# Shaping a nanobody against a Halobacteriales cyclin

A glutamate projects from a helix of our target, a cyclin from Halobacteriales, amid small alanines, leucines and further acidic residues. The starting nanobody meets it with its second binding loop, CDR2. All structures and binding outcomes here come from computation, and none is measured.

Target sequence: MYRASDHRAAADALASIEAAAEDLDLDEETASRAADLYLSHRPDADRSKPAVIATSLYVAGRTTGETRSQQRVAEVCDVSRFTIQQRYRDMLAAAGFETPGW

Starting nanobody: DVQLVESGGGLVQPGGSLRLSCAASGDTSRIVLMGWYRQAPGKQRELVATIGLYGSIYYADSVKGRFTISRDNAKNTVYLQMNSLRPEDTAVYYCNARVRGRGGGLEDYWGQGTLVTVSS

Folding the sequences together gives this model.
Amino acid sequence: MYRASDHRAAADALASIEAAAEDLDLDEETASRAADLYLSHRPDADRSKPAVIATSLYVAGRTTGETRSQQRVAEVCDVSRFTIQQRYRDMLAAAGFETPGW
Amino acid sequence: DVQLVESGGGLVQPGGSLRLSCAASGDTSRIVLMGWYRQAPGKQRELVATIGLYGSIYYADSVKGRFTISRDNAKNTVYLQMNSLRPEDTAVYYCNARVRGRGGGLEDYWGQGTLVTVSS
Repeated sequence: MYRASDHRAAADALASIEAAAEDLDLDEETASRAADLYLSHRPDADRSKPAVIATSLYVAGRTTGETRSQQRVAEVCDVSRFTIQQRYRDMLAAAGFETPGW
Repeated sequence: DVQLVESGGGLVQPGGSLRLSCAASGDTSRIVLMGWYRQAPGKQRELVATIGLYGSIYYADSVKGRFTISRDNAKNTVYLQMNSLRPEDTAVYYCNARVRGRGGGLEDYWGQGTLVTVSS
């Protein structure tokens, strides 16, 4: 069970994901998947929030066939591409997808 | 600017149902998320549910399985179907919209609130 401030923080992140999905020209399935991935991997610290948002969007695209480059996602979400590179394999694996060798 | 008007509140017995509506008007093209919050007397405002531009949905744990959020995009209207109501659901329910601002950030817009009272 989340405290009231945790629920507000989730709503803030979901709004950011919806806005970023629009900027990335992602369809409804991919945007919804990104939101689900974010909620499953919610960070405890506000500092990690942009990283989890960006990684969720990248992974969602990979899983639905709407891949956007790490660089493009990083630009839209205002994180470094390296941030996504460090996180995406674990998120794919935790979501039940096989991690590719590449 | 965005304007939000709630309706559908009222008095209902425990176990009953109500449906809230929130109509958005104005510059609605920039809305990315809509939702419902509630504030009981003496308590902080808390999130109830949200629905995103692309249909993503989030519920607070206290309402899962009893409340359903939905949206009619053609009318820029969001609904909250509240079933199996309990006295603890008594609150003023506020509609919220998260909107892309000119500076690239997100802005909040709030409705006036609609009172829901669940009492014998």

Numbering runs sequentially along each chain, without an antibody scheme, and mutations are always in the binder. The glutamate is target E18, initially contacted by binder L53, Y54 and S56. Each mutant is compared with the baseline, the best design so far.

## 1. Positions 53 and 106

What follows from L to T at position 53 in CDR2 and L to F at position 106 in CDR3?

Result: Predicted binding is about the same, and the baseline stays. F106 reaches beyond target A15 to S16 and A19, while T53 keeps a backbone hydrogen bond to target E18 but stops packing against it. Gain and loss may cancel.

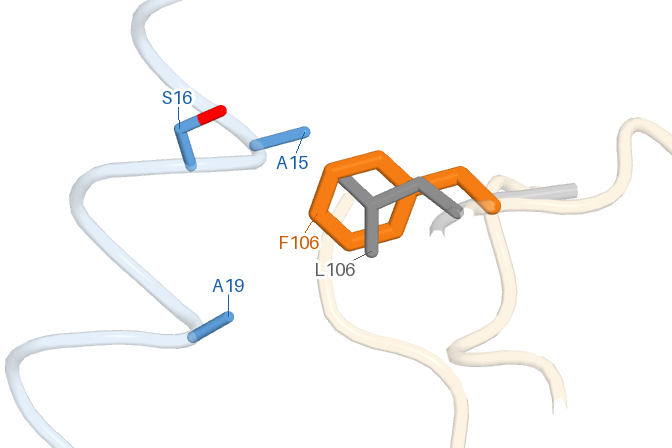
L to F at position 106 near target A15, S16 and A19, with the old side chain gray, the new one orange and target residues blue. These views use one predicted model apiece and draw its polar contacts as dashes; the text counts only contacts that most of the models share.

## 2. Position 52

What does G to T at position 52 in CDR2 do?

Result: The mutant ranks level with the baseline and is not kept. Glycine only grazes target E18, whereas threonine rests against L14 and E18. Neighboring binder residues both gain and lose contacts, suggesting that the interface adjusts without net benefit.

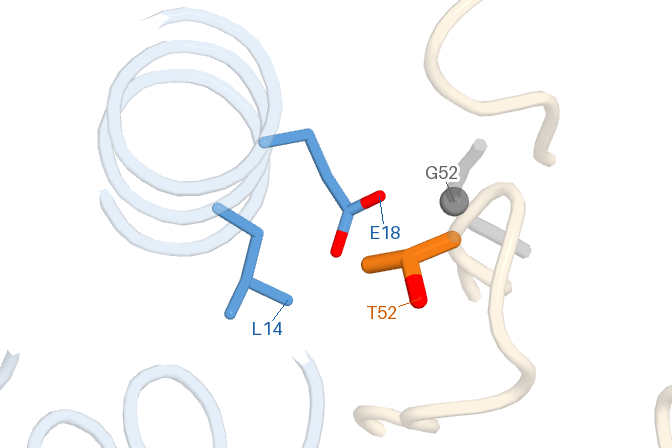
G to T at position 52, with target L14 and E18.

## 3. Positions 100, 106 and 108

How does CDR3 respond to R to T at position 100, L to Q at position 106 and D to L at position 108?

Result: Predicted binding is far weaker. In the baseline, R100 forms salt bridges with target E22 and D23, L106 covers target A15, and D108 pairs with target R8. The mutant cannot be placed reliably. Losing complementary charges is a plausible cause, but no mutation is isolated.

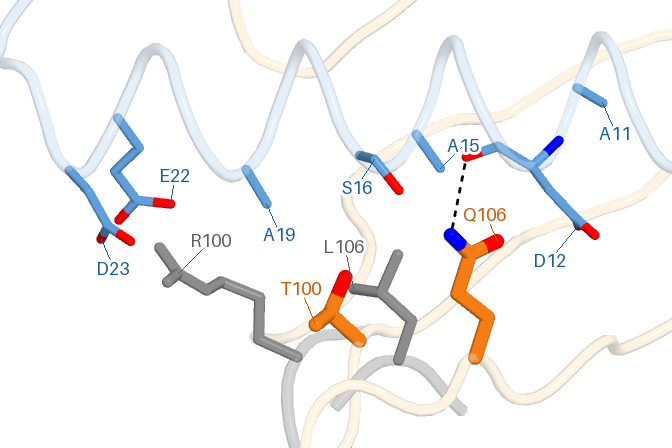
L to Q at position 106 and R to T at position 100, near target A15, A19, E22 and D23.

## 4. Positions 53, 57 and 98

What about L to R at position 53 and I to T at position 57 in CDR2, with R to K at position 98 in CDR3?

Result: The calculation has no clear preference, so the baseline stands. R53 gains a salt bridge to target E22, but binder positions 53 and 54 lose their hold on target E18, perhaps offsetting it. K98 preserves the bridge to target D12, and position 57 makes no lasting contact either way.

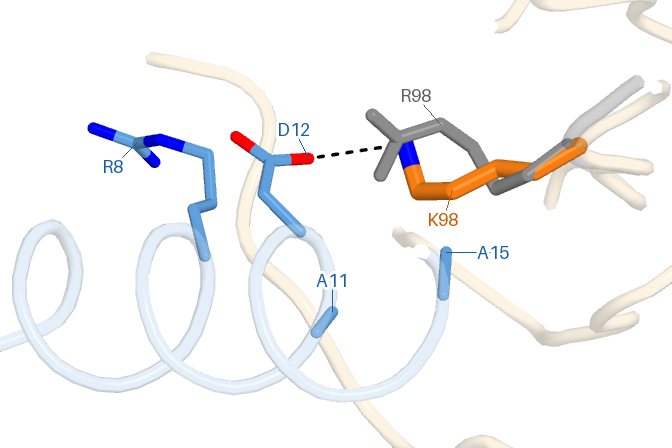
R to K at position 98, with target R8, A11, D12 and A15.

## 5. Position 32

What is the effect of V to F at position 32 in CDR1?

Result: The mutation is strongly disfavored by the calculation. Valine sits against target A15 and A19, and phenylalanine yields no dependable binding arrangement. These alanines let the helix approach closely, probably leaving too little room for a ring.

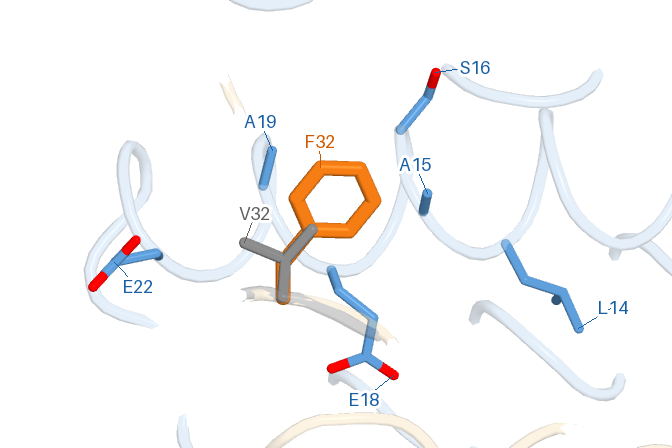
V to F at position 32, laid onto the earlier design's pose near target A15, E18 and A19.

## 6. Position 54

How does Y to H at position 54 in CDR2 fare?

Result: Predicted binding is stronger, and this mutant becomes the baseline. Histidine retains tyrosine's packing against target E18, A21, E28 and A31, and trades D27 for E22. It adds a hydrogen bond to target E18 and a backbone one to S32. A compact ring able to donate a hydrogen bond seems to suit this acidic spot.

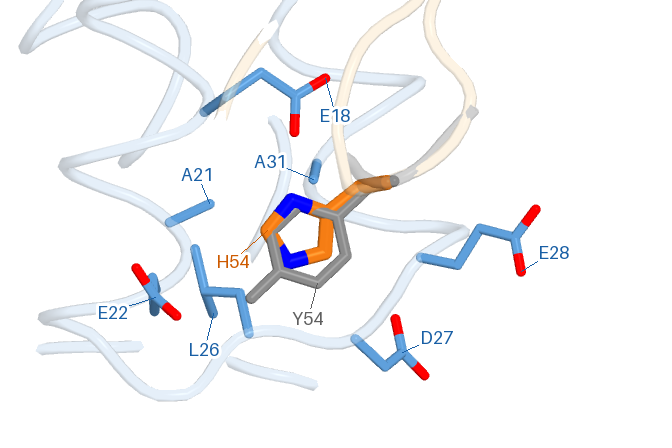
Y to H at position 54, among target E18, A21, E22, E28 and A31.

## 7. Positions 55, 56 and 108

What comes of G to T at position 55 and S to N at position 56 in CDR2, plus D to N at position 108?

Result: The mutant ranks worse. T55 hydrogen-bonds to target E28, and N56 keeps the bond to target E18 while adding others to S32 and the A31 backbone. However, N108 loses the salt bridge to target R8, and binder Y37 also leaves R8. Those losses may outweigh the new bonds.

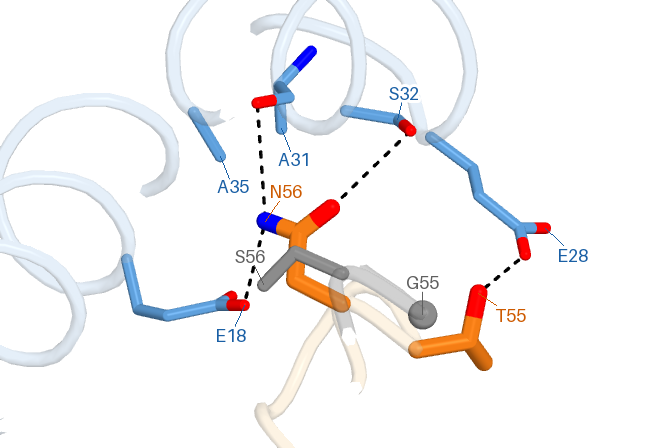
S to N at position 56 and G to T at position 55, near target E18, E28, A31 and S32.

## 8. Positions 32, 33 and 55

What happens with V to N at position 32 and L to F at position 33 in CDR1, plus G to R at position 55?

Result: The set is predicted to impair binding severely, and its placement is uncertain. Baseline V32 and L33 cover target A11, L14, A15 and A19, while G55 just brushes the target. Added polarity or bulk may fit this nonpolar patch poorly, though the effects cannot be separated.

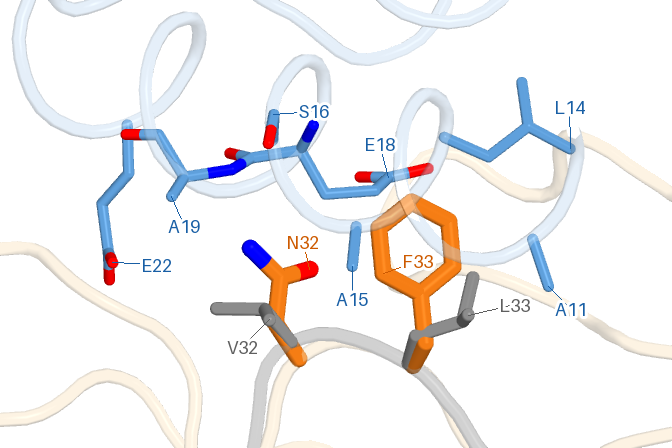
L to F at position 33 and V to N at position 32, laid onto the earlier design's pose near target A11, L14, A15 and A19.

## 9. Positions 33, 54 and 58

What do L to I at position 33, H to R at position 54 and Y to P at position 58 do together?

Result: The mutant ranks far worse, with no trustworthy model of the complex. It replaces the leucine against target L14, the histidine bonded to target E18, and the CDR2 tyrosine covering target H7, A10, L14 and L39. Proline might also distort the binder's backbone.

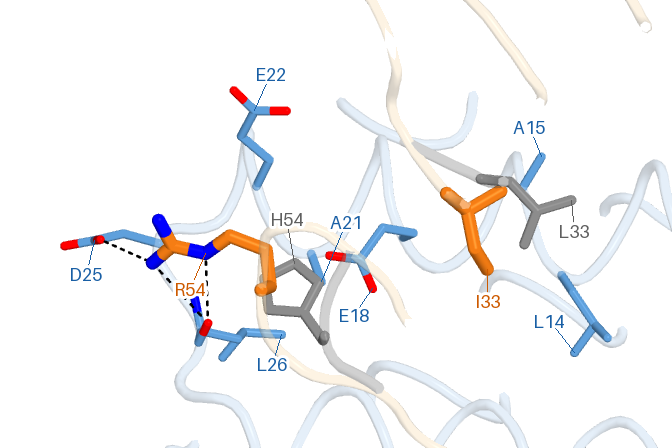
H to R at position 54 and L to I at position 33, near target L14, A15, E18 and E22.

## 10. Positions 53 and 98

How do L to K at position 53 and R to I at position 98 affect the complex?

Result: They are predicted to stabilize it, and both enter the baseline. K53 forms a salt bridge with target E22. I98 gives up the bridge to target D12, but packs against A11 and A15 and removes a positive charge near R8. Either mutation could supply the gain.

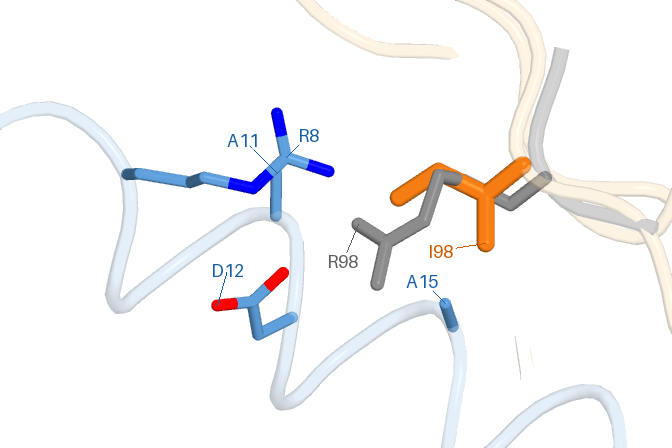
R to I at position 98, with target R8, A11, D12 and A15.

## 11. Positions 56 and 58

What follows from S to G at position 56 and Y to F at position 58?

Result: Predicted binding is weaker. F58 touches target A10, L14 and L39 just as tyrosine does, while G56 loses serine's hydrogen bond to target E18. That loss, or a looser loop, may be responsible, although the missing tyrosine hydroxyl could also matter.

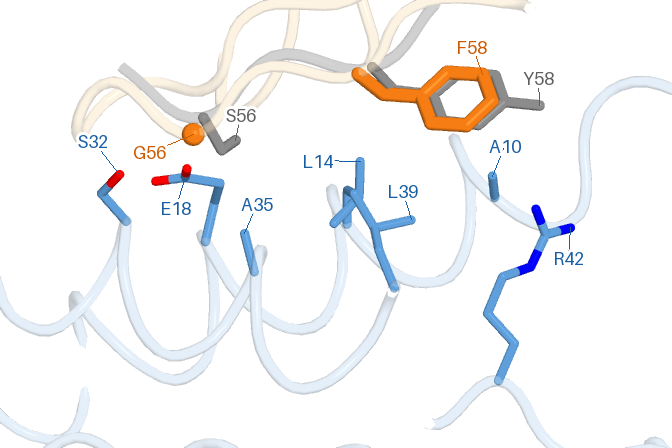
Y to F at position 58 and S to G at position 56, near target A10, L14, E18 and L39.

## 12. Position 58

What does Y to I at position 58 do alone?

Result: It is disfavored by the calculation. Isoleucine keeps contact with target A10, L14 and L39 and picks up A11, which binder L33 loses. The contacts do not explain the decline, though a flat ring may fit this surface better.

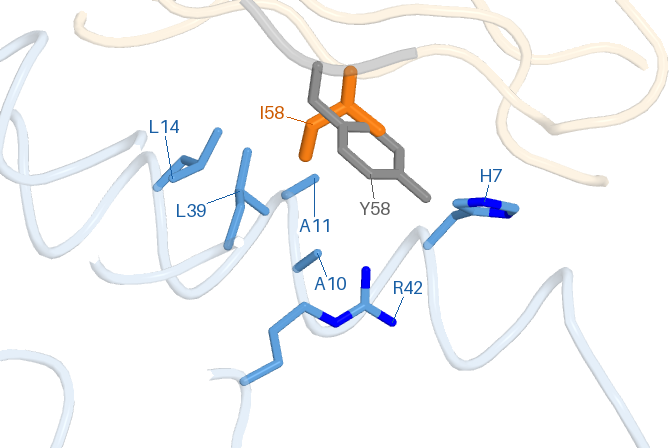
Y to I at position 58, near target A10, A11, L14 and L39.

## 13. Positions 56, 57 and 98

What comes of S to Y at position 56, I to T at position 57 and I to R at position 98?

Result: The combination is predicted to improve binding and becomes the baseline. Y56 exchanges serine's bond to target E18 for one to D36, and lies across L14, S32, A35 and L39. R98 restores the salt bridge to target D12, while T57 has no persistent contact. Binder H54 also gains a hydrogen bond to the target L26 backbone, and binder Y58 regains one to target H7. The broad reach of Y56 is a likely contributor, but it is not tested alone.

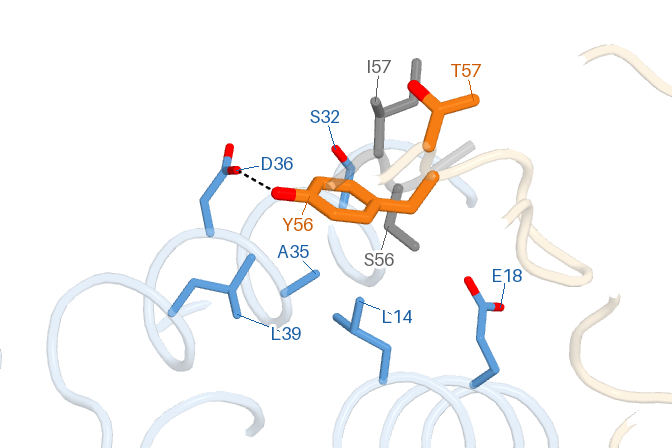
S to Y at position 56 and I to T at position 57, near target L14, S32, A35, D36 and L39.

## 14. Positions 54 and 56

How do H to F at position 54 and Y to S at position 56 fare?

Result: The pair is predicted to destabilize the complex. F54 packs like histidine, but its ring cannot hydrogen-bond to target E18 or the L26 backbone. S56 bonds to target S32 but loses tyrosine's packing and its link to D36. Both losses may count.

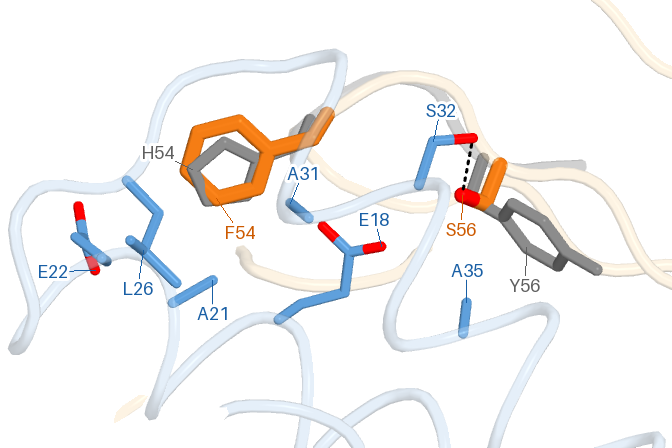
H to F at position 54 and Y to S at position 56, near target E18, L26, S32 and A35.

## 15. Positions 53, 56 and 98

What about K to F at position 53, Y to K at position 56 and R to Y at position 98?

Result: Predicted binding is much weaker. The salt bridges to target E22 and D12 disappear, although Y98 hydrogen-bonds to the latter. K56 pairs with target D36 but no longer touches L14 or L39. The new charge pair apparently cannot repay these losses.

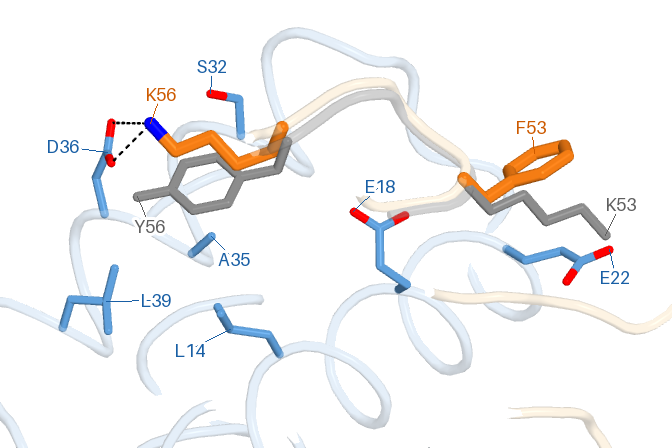
Y to K at position 56 and K to F at position 53, near target L14, E22, D36 and L39.

## 16. Positions 33 and 98

What happens with L to I at position 33 and R to Y at position 98?

Result: The mutant ranks far worse. I33 keeps target L14 and A15 and adds E18, while Y98 replaces the salt bridge to target D12 with hydrogen bonds to R8 and D12. Binder H54 loses its bond to target L26. The contacts hardly explain so large a drop, and the shape of either new side chain may be at fault.

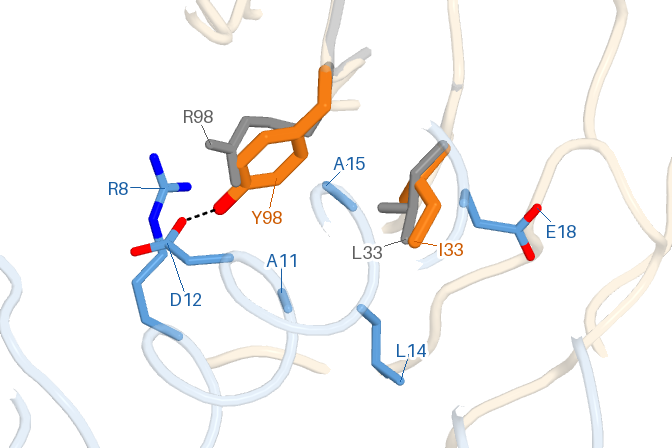
R to Y at position 98 and L to I at position 33, near target R8, D12, L14 and A15.

## 17. Positions 54, 56 and 98

What do H to R at position 54, Y to A at position 56 and R to H at position 98 do?

Result: They are predicted to impair binding greatly. R54 still reaches target E22 and L26 but loses E18, A21, E28 and A31. A56 touches only target S32, and H98 offers target D12 a hydrogen bond in place of a salt bridge. Thinner contact across the site probably accounts for the decline.

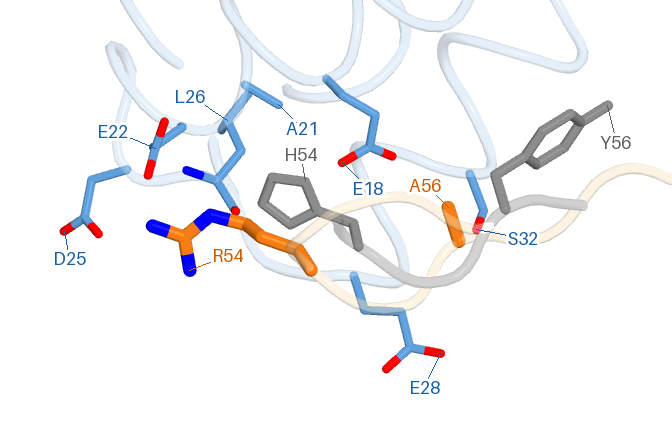
H to R at position 54 and Y to A at position 56, near target E18, E22, L26 and S32.

## The final design

The best design is mutant 13, which ranks far better than the start and has a confidently predicted interface. It carries L to K at position 53, Y to H at position 54, S to Y at position 56 and I to T at position 57, all in CDR2.

Final sequence: DVQLVESGGGLVQPGGSLRLSCAASGDTSRIVLMGWYRQAPGKQRELVATIGKHGYTYYADSVKGRFTISRDNAKNTVYLQMNSLRPEDTAVYYCNARVRGRGGGLEDYWGQGTLVTVSS

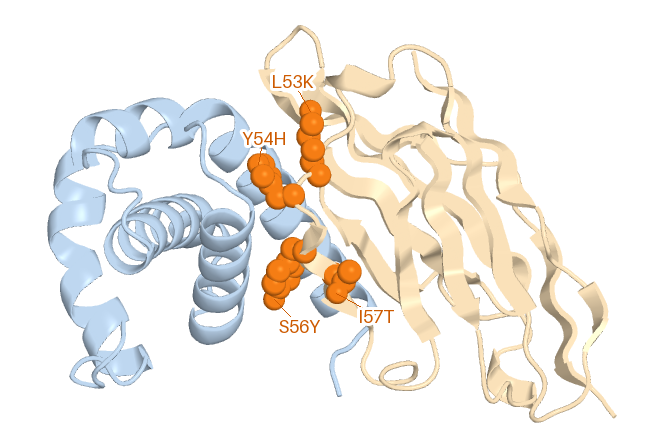
The final complex, with the target pale blue, the binder pale orange and side chains that differ from the start as orange spheres.

## What this target wants

The predictions favor a CDR2 that combines ring packing with hydrogen bonds. Single mutations support histidine over tyrosine at position 54, beside target E18, and tyrosine over isoleucine at position 58, against target L14 and L39. Combined mutations point to tyrosine at position 56, reaching target D36.

The favored design also matches the target's acids with positive side chains: binder K53 faces target E22, binder R100 faces target E22 and D23, and binder R98 faces target D12. Position 98 appears to accept lysine or isoleucine too, whereas every mutant with tyrosine or histidine there ranks far worse, always alongside other mutations.

Against the alanine-rich target helix, the predictions favor keeping the nonpolar binder residues V32 and L33. They argue against a bulky ring at position 32, and against combinations that strip charges from CDR3 or shrink position 56.